Q: The target is a GIY-YIG nuclease family protein from Ramlibacter sp. WS9: MASVTPYWLYLLECEGGVYYAGIALDVEQRFFQHVFGLGAKFTRSRPPLRVLAAREYLSKGDALRAELRLKALPRSSKLGFFEVEAKTRLA

The starting binder is a nanobody: QVQLQESGGGLVQAGGSLRLSCKASGITISTYQITWYRQAPGKERELVALITRRGRTNTVDSVKGRFTISRDNVQNTVYLEMNNLKPEDTAVYYCNAMNIYSRDDYWGQGTQVTVSS

Predicted starting complex, target first:
């Protein structure tokens, strides 16, 4: 069994100003996949423009639970969801 | 001060070539994902080409085979080589440097590319 690896929750801006949320092990790689048509069905029809935010979680389950919370928020609140105290960041 | 400066735009005939440059100061360009966007009058900004921090590249279907993105870490510059230009490629081209983990998001002021028929 592979070692435990954190998962990331991320938010994309797509064509038409529409947001898309997902989880991934590697957000940069996942964004690359979305942009070039290898991602989710939604983003194939509404190509993403950029990654707006990402947040690390200790497990896939934690990231999935956070994704549910994020999807329930109004659009105007979604970016605020990603605000995090910097105490665990290395300078 | 962080600055991205685009250059290399201009007027070119259809079928011609241009090389755009995005020179960075105040940051090390290889620690950012670099994206070229373009925006034509009255249209939404669209993504054209992307290079990841690790150097992986791709271009969107509409410019595939004609545009190539590359990076020169010594010159701290990302390039967009544009060949076989078409009138549809006319736009202001912007470079963007992004690192989502550090929340950095820098933009250049753009360079105009005009392709005449």

Where do they meet?

A: Numbering each chain sequentially, the binder's CDR2 lies against a target helix bearing E28, F31, F32 and F36. CDR3 reaches target W8, V27, R50 and V51, with framework residues alongside. All structures and binding changes here are computed, and none is confirmed by measurement.

Q: I'm deciding whether to order the binder's R56V variant. Is it predicted to bind better or worse than the start?

A: Far worse; predicted binding drops sharply. R56 in CDR2 rests against target F32, but the valine design has no reliable pose, so contacts cannot explain the loss. The start remains the running best.

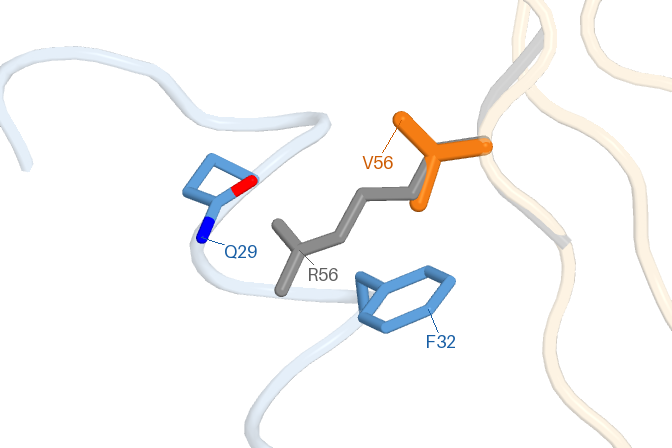
R56V is overlaid on the earlier pose near target Q29 and F32, with the old side chain gray, the new one orange and target residues blue. Dashes in these pictures mark polar contacts in a single prediction; the text follows the consensus of the predictions, so the two can differ.

Q: What is the net effect of R53Y?

A: A large net loss in predicted binding. R53 in CDR2 lies against target E28, forming a salt bridge and a backbone hydrogen bond. The tyrosine design cannot be placed with confidence, plausibly because it loses that charge pairing. R53 stays.

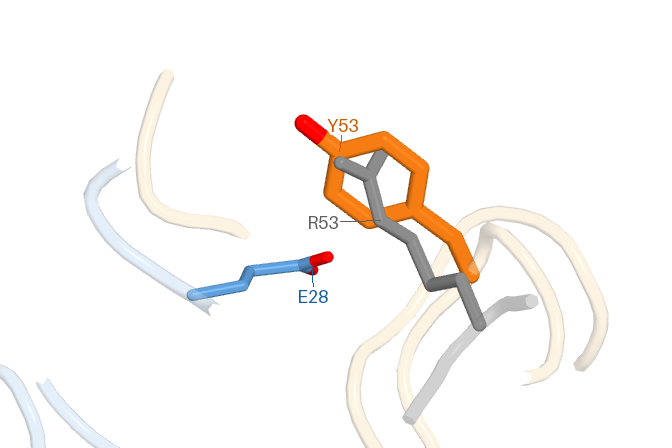
R53Y is shown with target E28.

Q: Would Q33M bind better or worse than the running best?

A: Better, by prediction. Q33 in CDR1 contacts target F31. Methionine keeps that contact and reaches target E28, which binder I100 now also meets. A flexible, nonpolar side chain probably suits the aromatic ring better than an amide does. Q33M is carried forward.

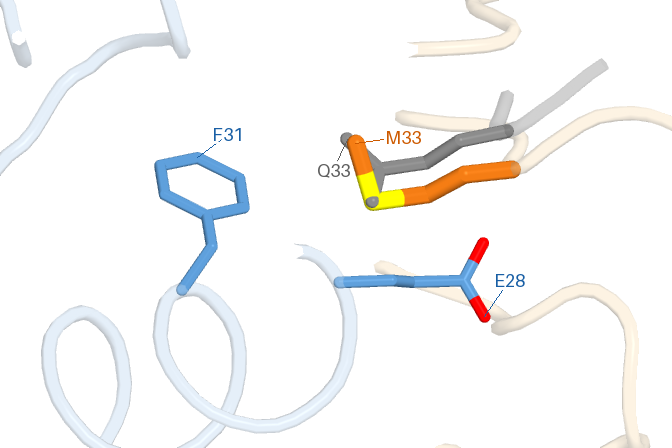
Q33M is shown with target E28 and F31.

Q: True or false: Y101F makes this a weaker binder.

A: True, it is predicted to be weaker. Y101 in CDR3 sits against target W8 and V27 and hydrogen-bonds to D26 and the backbone of V27 and E28. Phenylalanine retains only W8, although binder M98 gains target V51. The missing hydroxyl is the likely cause, and Y101 stays.

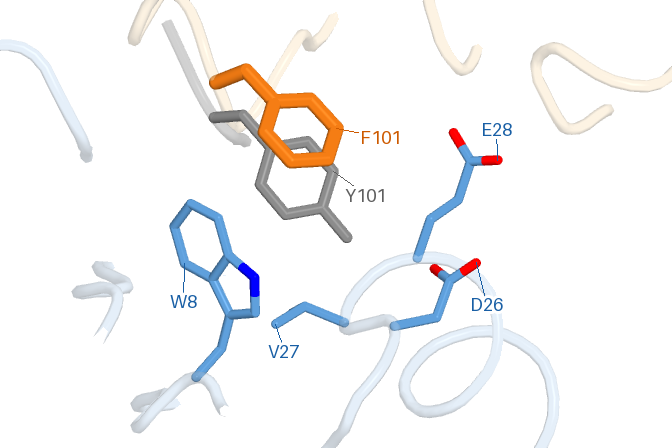
Y101F is shown with target W8, D26, V27 and E28.

Q: Do L50Q and I100Y together make the binder stickier?

A: No, far less sticky in the predictions. L50 in CDR2 touches target F31, F32 and F36, and glutamine loses F36. In CDR3, Y100 keeps isoleucine's contacts with target V27, E28 and V51, adding A53 and A54, with a backbone hydrogen bond to the latter. Binder M98 and R103 gain contacts too, but R53 loses its packing and backbone hydrogen bond with target E28. A polar group among phenylalanines may be costly, or the bulky tyrosine may shift the binder. Neither mutation can be blamed alone, and both are dropped.

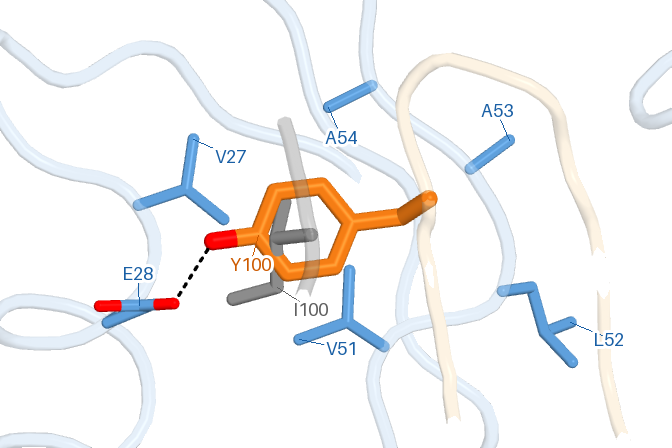
I100Y is shown with target V27, E28 and V51 through A54.

Q: Suppose I order R103L. Should I expect better or worse binding?

A: Worse; predicted binding drops. In the running best, R103 in CDR3 hydrogen-bonds to the backbone of target A54. Leucine only grazes that residue, and its side chain cannot donate a hydrogen bond, which may explain the loss. R103 stays.

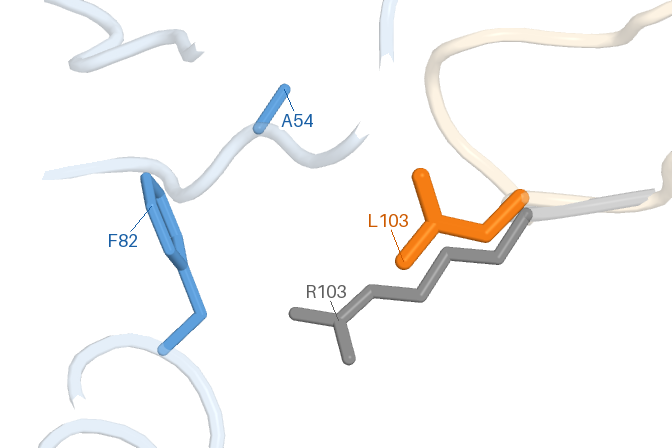
R103L is shown with target A54 and F82.

Q: What is the net effect of T52I with T59S?

A: A net gain in computed binding. Both are in CDR2, and their partners are unchanged: position 52 meets target E28 and F32, while 59 skims F36. Isoleucine may fit the aromatic surface better, but this design does not separate the mutations. Both join the running best.

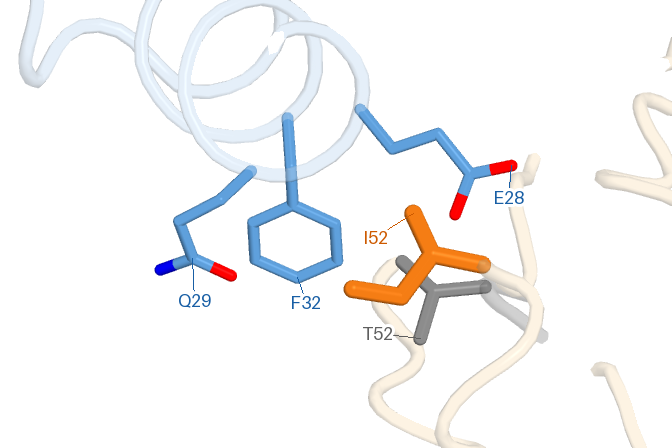
T52I is shown with target E28, Q29 and F32.

Q: Would N58H bind better or worse?

A: Neither; the prediction is about the same. N58 in CDR2 contacts target F32 and F36. Histidine adds target V35, but binder L50 loses F36, so the changes may cancel. N58 stays.

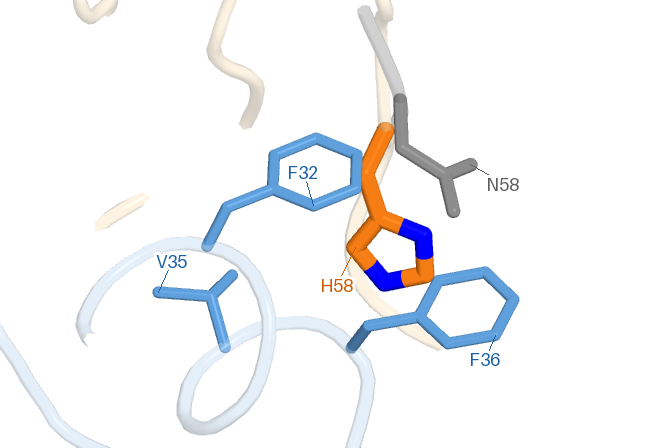
N58H is shown with target F32, V35 and F36.

Q: True or false: L50E with R53H weakens binding.

A: True, it is predicted to be far weaker, and no dependable pose emerges. L50E puts a charge where leucine met target F31, F32 and F36, while R53H probably gives up the salt bridge to target E28. Either could be responsible, and neither is kept.

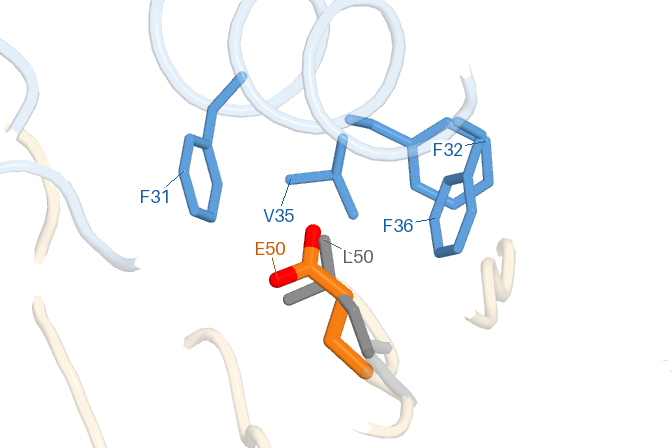
L50E is overlaid on the earlier pose near target F31, F32, V35 and F36.

Q: Does T57A make the binder stickier?

A: Yes, stickier by prediction. At this CDR2 position, threonine and alanine both only brush target F32, so the contacts do not explain the gain. T57A is carried forward.

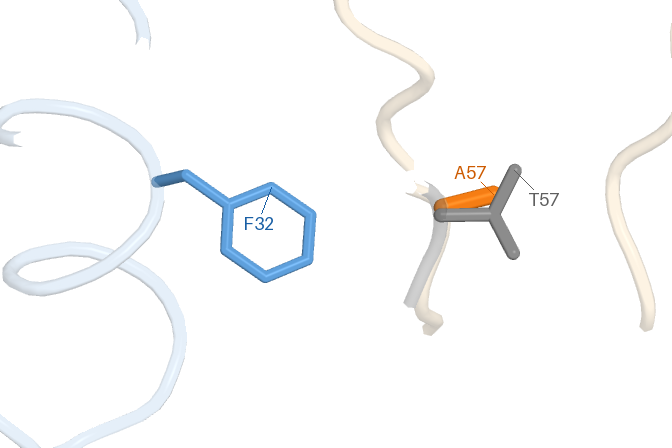
T57A is shown with target F32.

Q: I'm considering ordering I100V. Is it better or worse than the running best?

A: Neither; predicted binding is about the same. The shorter valine keeps target V27 and V51 but loses E28, suggesting that this particular contact matters little. I100 stays.

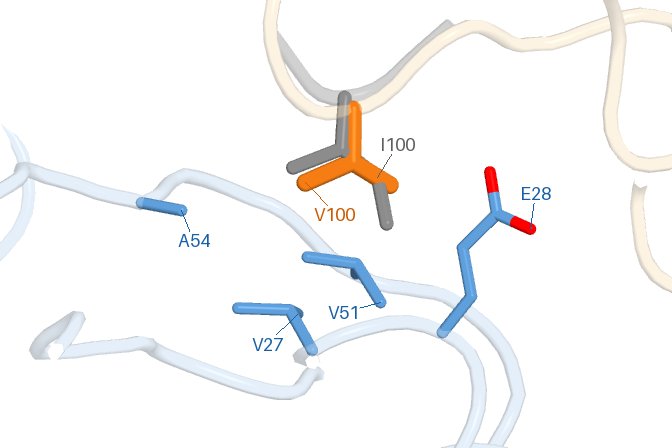
I100V is shown with target V27, E28, V51 and A54.

Q: What is the net effect of pairing T31D with I100V?

A: No net effect is predicted. Position 31 in the binder's CDR1 makes no lasting target contact with either side chain. Valine again loses target E28, while binder Y101 gains a hydrogen bond to target D26. Neither mutation is adopted.

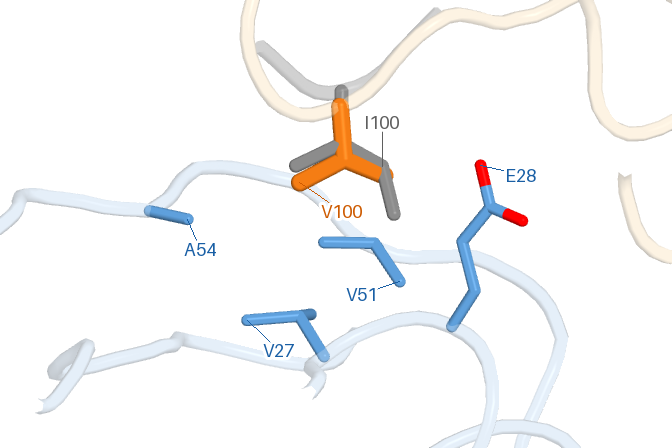
I100V, from the paired design, is shown with target V27, E28, V51 and A54.

Q: Would R56D bind better or worse?

A: Neither; modelled binding is about the same. R56 now touches target Q29 and F32 and hydrogen-bonds to Q29, whereas aspartate keeps only F32. The positive charge thus seems dispensable. Valine's poor result might reflect its branched, nonpolar shape, though it came in an earlier design. R56 stays.

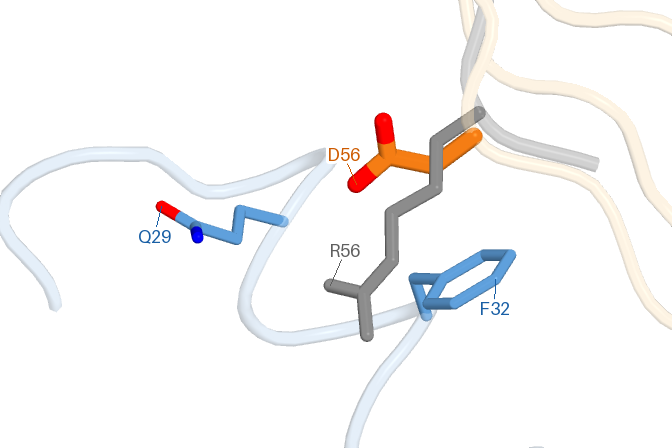
R56D is shown with target Q29 and F32.

Q: True or false: R54A with S59T makes a weaker binder.

A: False; predicted binding hardly shifts. R54 in CDR2 has no consistent target partner, and alanine just grazes target Q29, which binder I52 now contacts. Position 59 skims target F36 either way. This hints that T52I drove the earlier paired gain, without isolating it. The running best is unchanged.

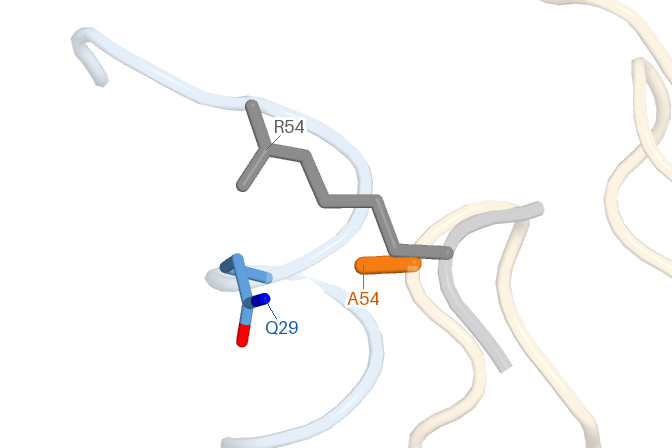
R54A is shown with target Q29.

Q: Does A57S make the binder stickier?

A: No, it is predicted to be about equally sticky. Serine brushes target F32 as alanine does. Since threonine fared worse than alanine, small size may matter more here than polarity. A57 stays.

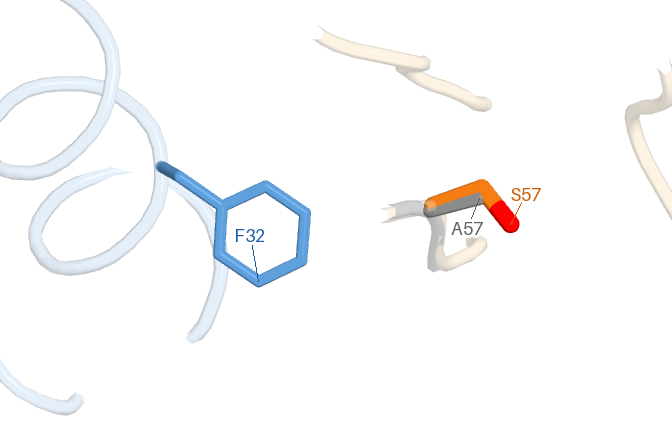
A57S is shown with target F32.

Q: If I order I52N, should I expect better or worse binding?

A: Worse; computed binding drops. I52 contacts target E28 and F32, and asparagine keeps only E28. Binder R56 also loses its hydrogen bond to target Q29, though Y101 gains bonds to target D26 and the E28 backbone. Nonpolar contact with F32 appears valuable, and I52 stays.

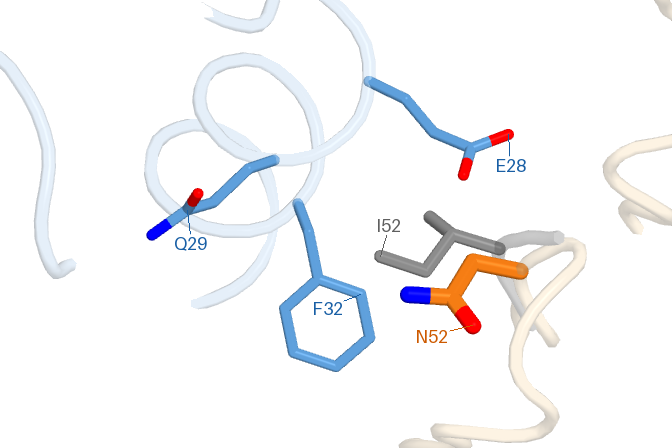
I52N is shown with target E28, Q29 and F32.

Q: Which design is best overall?

A: The one carrying Q33M, T52I, T57A and T59S, which has a confidently modelled interface and is predicted to bind far better than the start: QVQLQESGGGLVQAGGSLRLSCKASGITISTYMITWYRQAPGKERELVALIIRRGRANSVDSVKGRFTISRDNVQNTVYLEMNNLKPEDTAVYYCNAMNIYSRDDYWGQGTQVTVSS

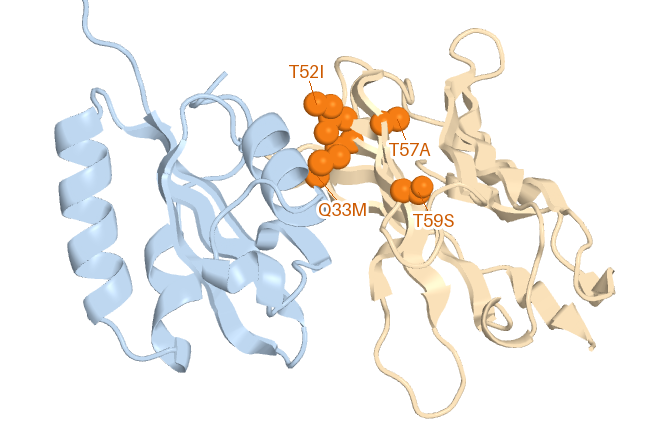
The final complex shows the target in pale blue and the binder in pale orange, with side chains that differ from the start as orange spheres.

Q: What does this target want from a binder?

A: The predictions favor nonpolar side chains against target F31, F32 and F36, supplied by binder M33, L50 and I52, with a small residue at 57. Around that patch, they favor specific polar partners: binder R53 pairing with target E28, Y101 offering both a ring for target W8 and a hydroxyl for hydrogen bonding, and R103 reaching the target backbone. Isoleucine or valine suits binder position 100. Binder Y37, E44, L47 and D105 also line the interface, though no design tests them.

The predictions disfavor valine at binder position 56, asparagine at 52, and the tested replacements for R53, Y101 and R103. Polar or charged residues at 50 and a bulky ring at 100 also look risky, although that evidence comes only from paired mutations.